A tryptophan, surrounded by phenylalanines and polar side chains, marks the binding site on the target, an antitoxin Xre/MbcA/ParS-like toxin-binding domain-containing protein from Bacteroidota. A 65-residue minibinder meets this site with two helices and the loop between them. All effects on binding described here come from predicted structures, not from experiments.

Target sequence: MVSQAVQLKKIKNIPNIRNYADIFFYIRNHTIDWSYLNYLKELTTFSDEVISDWLNISVKTLRAYRKPETTFKDNLKEHIVLILSLYEHGTSVFEHKENFDQWLNTKNVFFDGNEPKNYLDTIMGIKFIDDRLTAIEYGDNV

Starting binder: MSRKSRIRAPIKDLIIEIEKSFGTASKSDRSILLLMYIAAQQLYYIVDDAIQEEIANGLISPDDD

Predicted structure:
Amino acid sequence: MVSQAVQLKKIKNIPNIRNYADIFFYIRNHTIDWSYLNYLKELTTFSDEVISDWLNISVKTLRAYRKPETTFKDNLKEHIVLILSLYEHGTSVFEHKENFDQWLNTKNVFFDGNEPKNYLDTIMGIKFIDDRLTAIEYGDNV
Amino acid sequence: MSRKSRIRAPIKDLIIEIEKSFGTASKSDRSILLLMYIAAQQLYYIVDDAIQEEIANGLISPDDD
């Protein structure tokens, strides 16, 4: 188990979403490529259909992006990195990525009866989820 | 506030109290709190579905308050 994580080439030091300048410099200082997309697929229990909806691309395009030499547009790079940052925060709050996925997949009164996973398709939606994670992390202070 | 809102309000209050508990909980307790949280969210919408069924069957009015 641990050796498989090491073999996936550790993607490290993704900044907190709240540190937007750090996110900007992270994207500029790292090669955001198919390995980041593959890491996202390993983190989540959700289907290719769900992930493609988050990234605003077709399932066909998502699968094609597993090829080396595919270049990503800057908005896709940003979107991938923000979702990964969100997973780090959510996993920290709920202790395990599977627990975060379960929370994302549960209708929620703070999301107007919607499942939070439906909000990852926009930067504003990702920010809103992160605000809710912060509220849960520190109690109802925000 | 409508009668439907009053029926669901204790469940929403529970959800809010569970969220407050995360900030002071140990790591082991957070797993239990997550189970409680998810169950409470599900209960909220089970109750909402039951209320909507009663409205559809003519047992109560949407504005029955």

Binder helix 1 lies against the target's F94, V109, F110, R132 and I136, while helix 2 runs from target E95 past W103 to the loop around N108. Each mutant is compared with the reference, the best design so far, which is initially the starting binder.

## Mutant 1: Q41L

Binder Q41, in helix 2, hydrogen-bonds to target N108 and the backbone of V109. Leucine is predicted to be neutral, so Q41 stays. L41 rests against target T106 and N108, and binder Y45 moves its hydrogen bond from the backbone of target G113 to that of V109. These adjustments may offset the lost amide.

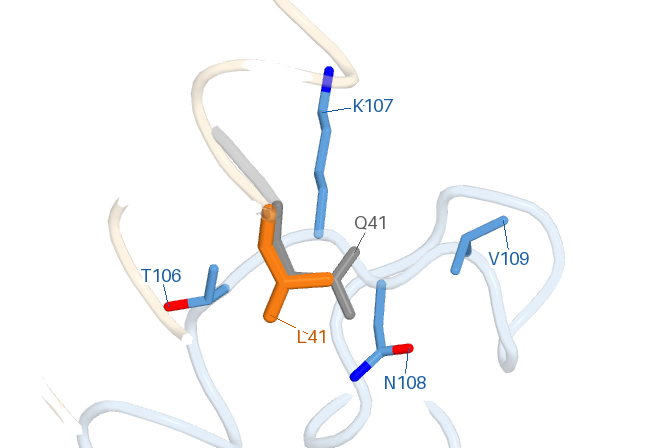
Q41L, with the old side chain in gray, the new one in orange, and target T106, K107, N108 and V109 in blue. Throughout, dashed lines are the polar contacts of just the one model drawn; some don't hold up in repeat predictions, and the text doesn't count them.

## Mutant 2: E19P, F22A, L34D, I38L

In binder helix 1, E19 forms a salt bridge with target R132, and F22 covers target F94 and I136. In helix 2, L34 touches target F94 and N99, and I38 meets target Q102. The mutant underperforms in silico and is dropped. It cannot be placed reliably on the target. A proline within a helix, a lost aromatic ring and a charge beside F94 are all plausible causes, but none is isolated.

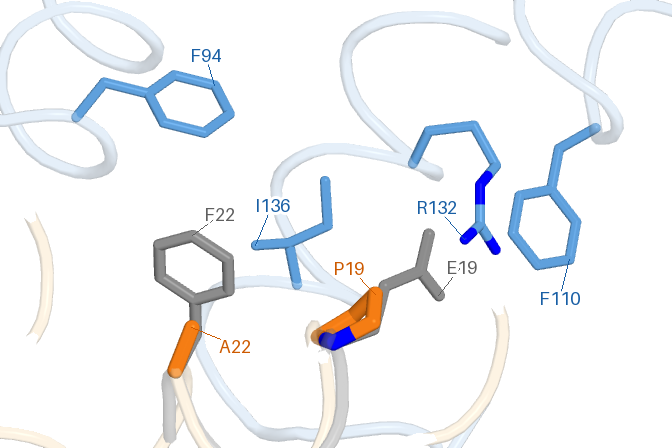
E19P and F22A laid onto the reference pose, with target F94, F110, R132 and I136.

## Mutant 3: G23A

Binder G23, in helix 1, only grazes target residues I136 to G139. With alanine, the binder is predicted to bind more tightly and becomes the reference. The added methyl group sits against target Y138, probably filling a small gap, and alanine also suits a helix better than glycine does.

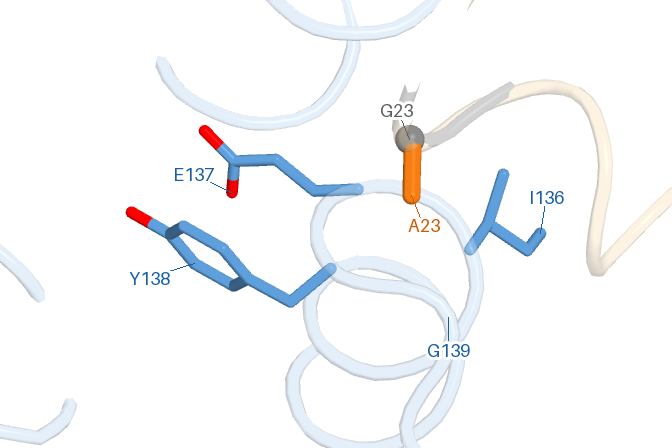
G23A beside target I136, E137, Y138 and G139.

## Mutant 4: I38K

Binder I38 leans on target Q102 from helix 2. Lysine is predicted to be deleterious, and isoleucine is retained. K38 forms a hydrogen bond with Q102, but this seems a poor exchange for nonpolar packing, perhaps because a flexible, charged chain is costly to hold in place and partly strip of water.

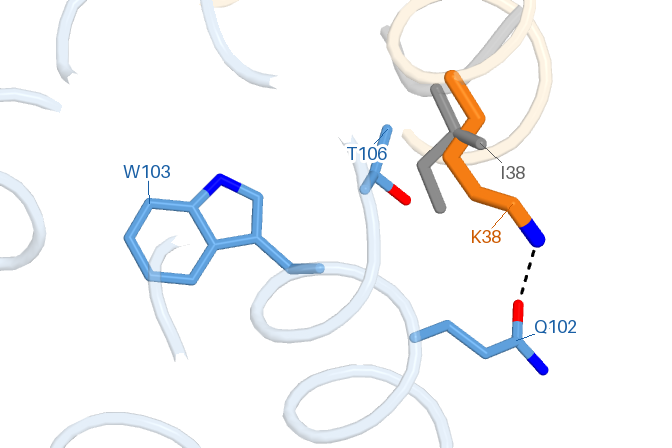
I38K with target Q102, W103 and T106.

## Mutant 5: L34A

In the current reference, binder L34 contacts target F94, N99 and W103. Shortening it is predicted to stabilize the complex, and the mutation is carried forward. A34 still touches F94 and N99, while binder I38 takes over the contact with W103. A smaller side chain may let helix 2 settle more comfortably.

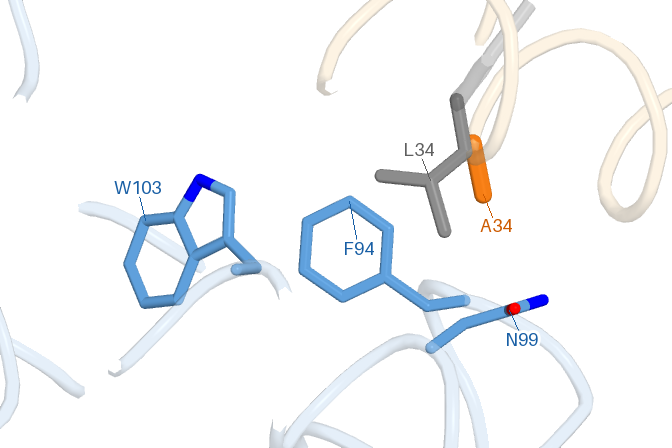
L34A facing target F94, N99 and W103.

## Mutant 6: R30G

Binder R30, early in helix 2, forms a salt bridge with target E95 in the starting design and now simply lies against it. The glycine mutant is predicted to bind much more weakly and is rejected. G30 hardly reaches E95. Binder K27 also loses E95, and binder D49 loses its salt bridge to target K107, although contacts appear with target H96 and T106. Such widespread changes suggest that the helix shifts without arginine.

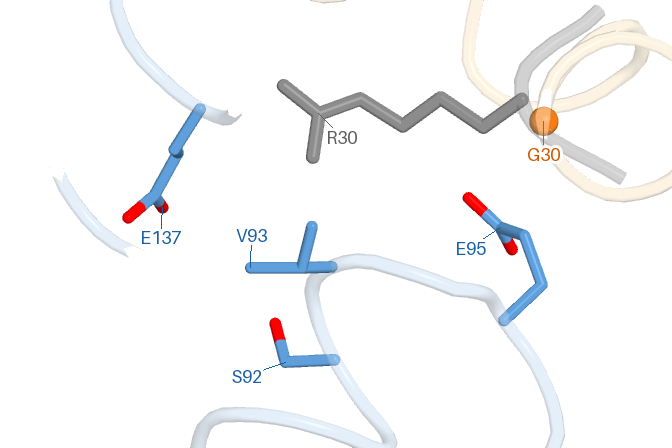
R30G near target S92, V93, E95 and E137.

## Mutant 7: E19D

Binder E19 pairs with target R132 and packs against F110 and I136. Aspartate outperforms it in silico and enters the reference. D19 gives up I136 but keeps the salt bridge and the F110 contact, and adds a hydrogen bond to target N141. Binder Y37 now reaches F110 too. The shorter acid likely preserves the charge pair while allowing a closer fit.

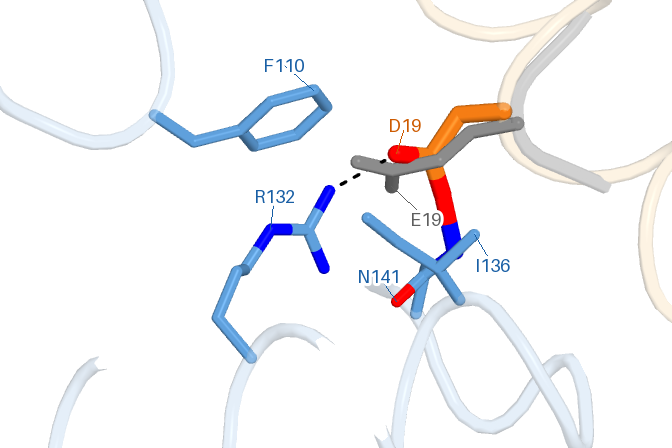
E19D among target F110, R132, I136 and N141.

## Mutant 8: I16L

Binder I16, in helix 1, makes only marginal contact with target F110. The swap is predicted to be neutral and is not kept. L16 does pack against the ring, but this extra contact apparently adds little.

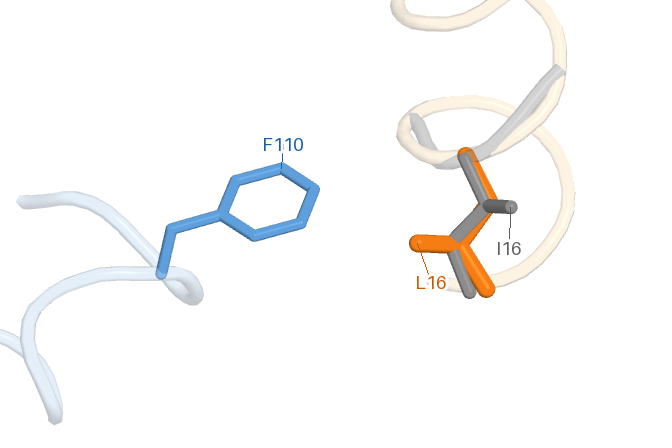
I16L next to target F110.

## Mutant 9: I15W, K20H, Y37F, Y45F

On binder helix 1, I15 now skims target V109 and F110, and K20 just reaches target N141. On helix 2, Y37 contacts target F94, W103 and F110, while Y45 lies along target K107 to V109 and hydrogen-bonds to the G113 backbone. Together the mutations are predicted to be strongly deleterious, and all are discarded. No dependable binding pose emerges. A bulky tryptophan or the missing tyrosine hydroxyls could be responsible, but the effects cannot be separated.

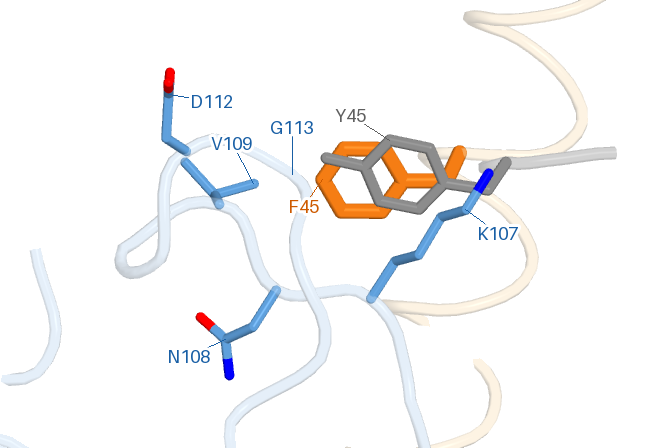
Y45F with target K107, N108, V109, D112 and G113.

## Mutant 10: K27H

K27, in the binder's connecting loop, rests on target E95. Predicted binding is essentially unchanged with histidine, so lysine remains. H27 keeps the contact and adds a hydrogen bond to E95, which may be worth little where water competes for the same groups.

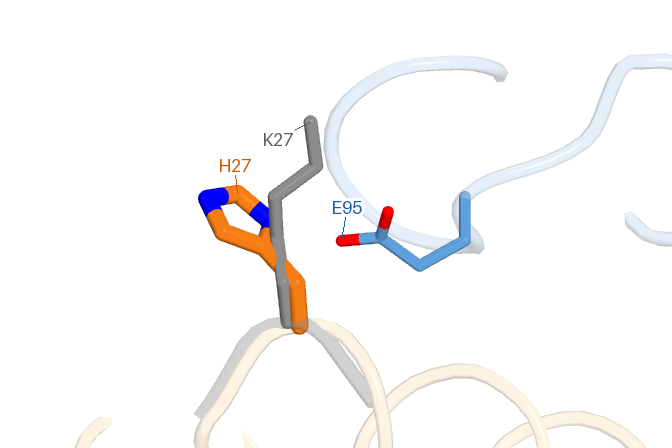
K27H beside target E95.

## Mutant 11: A34E

Binder A34 sits close against target F94 and N99. Glutamate is predicted to destabilize the complex severely, and the reference stands. The mutant's placement is too uncertain to assign contacts. Since alanine also outperforms leucine here in silico, space is probably limited, and a charge beside the phenylalanine would add a further penalty.

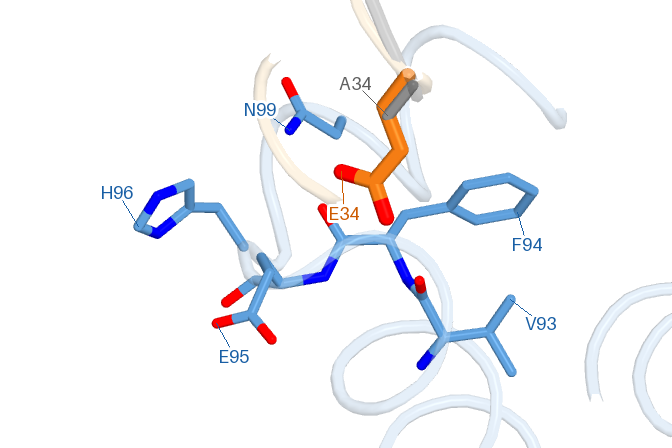
A34E laid onto the reference pose, with target V93, F94, E95, H96 and N99.

## Mutant 12: R30Y

By now, binder R30 only brushes target S92, V93, E95 and E137. Tyrosine underperforms by a wide margin in silico and is set aside. Y30 settles on target V93, but as with glycine, binder K27 loses target E95 and binder D49 loses target K107. Both replacements remove a positive charge near the target's glutamates, so arginine may help orient the binder even with little direct contact.

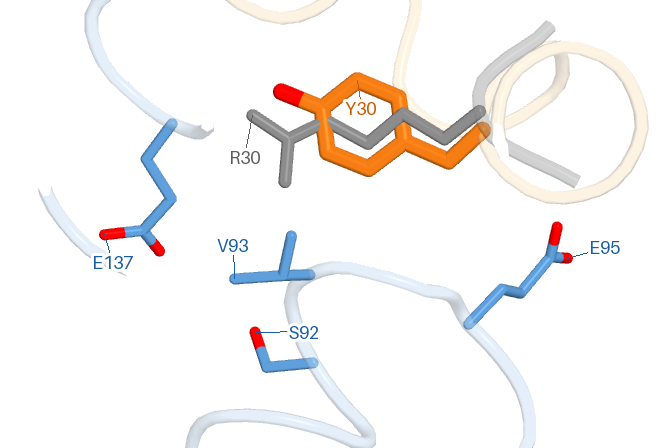
R30Y with target S92, V93, E95 and E137.

## Mutant 13: D19M, S31T, L35F, Y44T

Binder D19 engages target F110, R132 and N141. Along helix 2, S31 lightly touches target F94 to H96 and N99, L35 grazes N99, and Y44 covers target V109. Far weaker binding is predicted for this combination, which is not retained. Its position on the target is unresolved. Losing the acid opposite R132 is a reasonable suspect, though the other mutations may contribute.

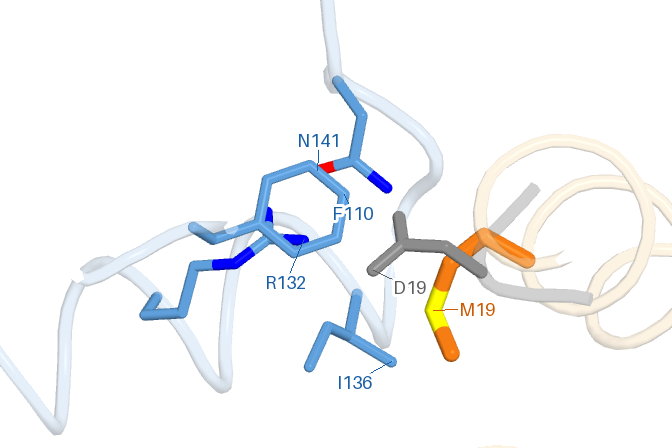
D19M laid onto the reference pose, with target F110, R132, I136 and N141.

## Mutant 14: D19Y

Here binder D19, the partner of target R132, changes alone. The mutation is predicted to be highly deleterious, so aspartate stays. Y19 packs against target A135, I136, D140 and N141 and hydrogen-bonds to the backbone there, but the R132 salt bridge and F110 contact disappear. Binder Y37 also loses target F94, and binder D49 loses target K107. The new contacts apparently cannot replace a compact charge pair.

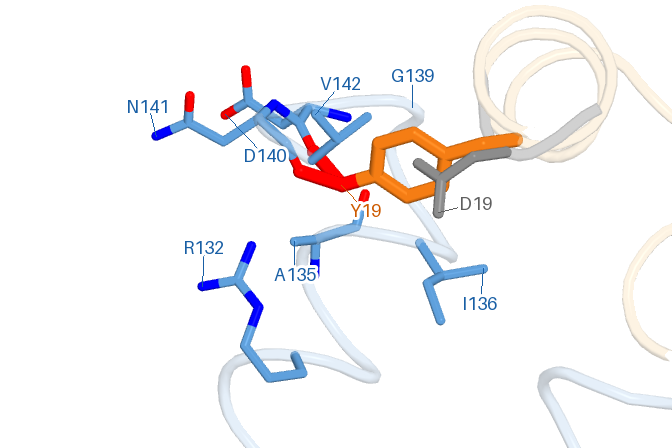
D19Y with nearby target residues including R132, A135, I136, D140 and N141.

## Mutant 15: D13E

Binder D13, in helix 1, has no lasting contact with the target. Glutamate performs about equally in silico, leaving the reference unchanged. E13 likewise stays clear of the target, which probably explains the tolerance. Binder R30 gains a hydrogen bond to the backbone of target S92, without evident benefit.

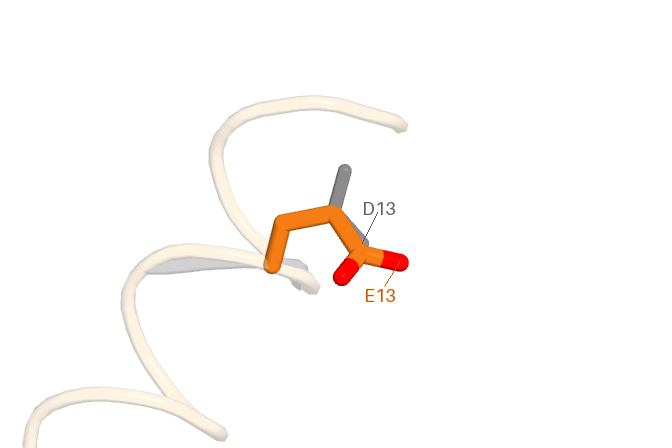
D13E, with no target residue close enough to be drawn.

## Mutant 16: K20G, S28G, I32E, L35Q

Binder K20, in helix 1, is at the edge of contact with target N141, as is L35, in helix 2, with target N99. Binder S28 in the loop and I32 in helix 2 have no consistent target partner. The set is predicted to be beneficial and becomes the reference.

Q35 hydrogen-bonds to target N99 and Q102, and the backbones of binder G28 and S31 bond to target E95, which binder K27 releases. S31 also bonds to N99, and binder R30 to the target S92 backbone. G20 and E32 remain largely uninvolved. The new polar network plausibly explains the gain, but no single mutation can be credited.

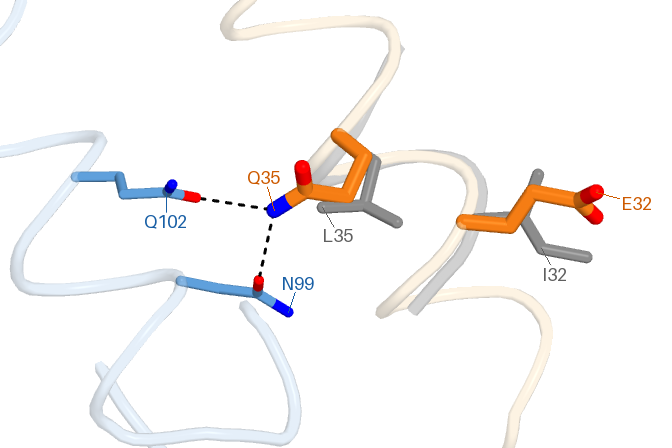
L35Q and I32E with target N99 and Q102.

## What the target asks of a binder

Mutant 16 is the best design overall, carrying E19D, K20G, G23A, S28G, I32E, L34A and L35Q. It far outperforms the starting binder in silico, and its interface is predicted with confidence.

Final binder: MSRKSRIRAPIKDLIIEIDGSFATASKGDRSELAQMYIAAQQLYYIVDDAIQEEIANGLISPDDD

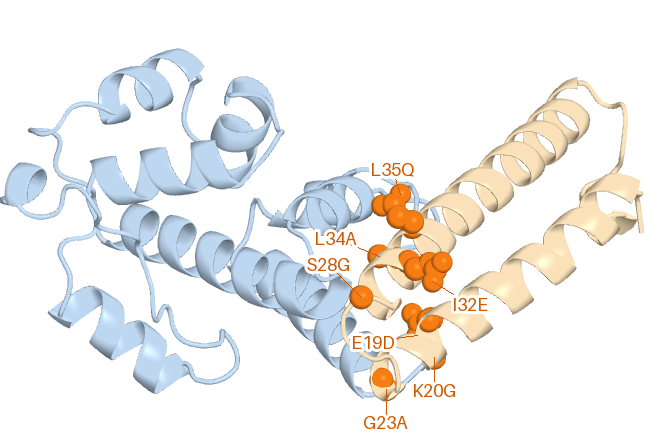
The final complex, with the target in pale blue, the binder in pale orange, and side chains that differ from the start as orange spheres.

On binder helix 1, the predictions favor a short acid at position 19 opposite target R132 and alanine at 23 against target Y138. On helix 2, they favor arginine at 30 near target E95, a small nonpolar residue at 34 beside target F94, and a hydrophobic one at 38 over target Q102 and W103. Glycine at 28 and glutamine at 35 are favored as part of a group of mutations that adds hydrogen bonds to target E95, N99 and Q102.

Binder F22 and Y37 cover the target's hydrophobic patch, while Q41, Y44, Y45 and D49 hold its loop around N108. The aromatics are changed only in combinations, so keeping them is prudent, though their individual value is untested. Binder positions 13, 16, 27 and 41 accept the replacements tried.

The predictions argue against glutamate at 34, lysine at 38, tyrosine at 19, and glycine or tyrosine at 30. Added contacts alone are a poor guide, especially when they displace a charge pair or close nonpolar packing.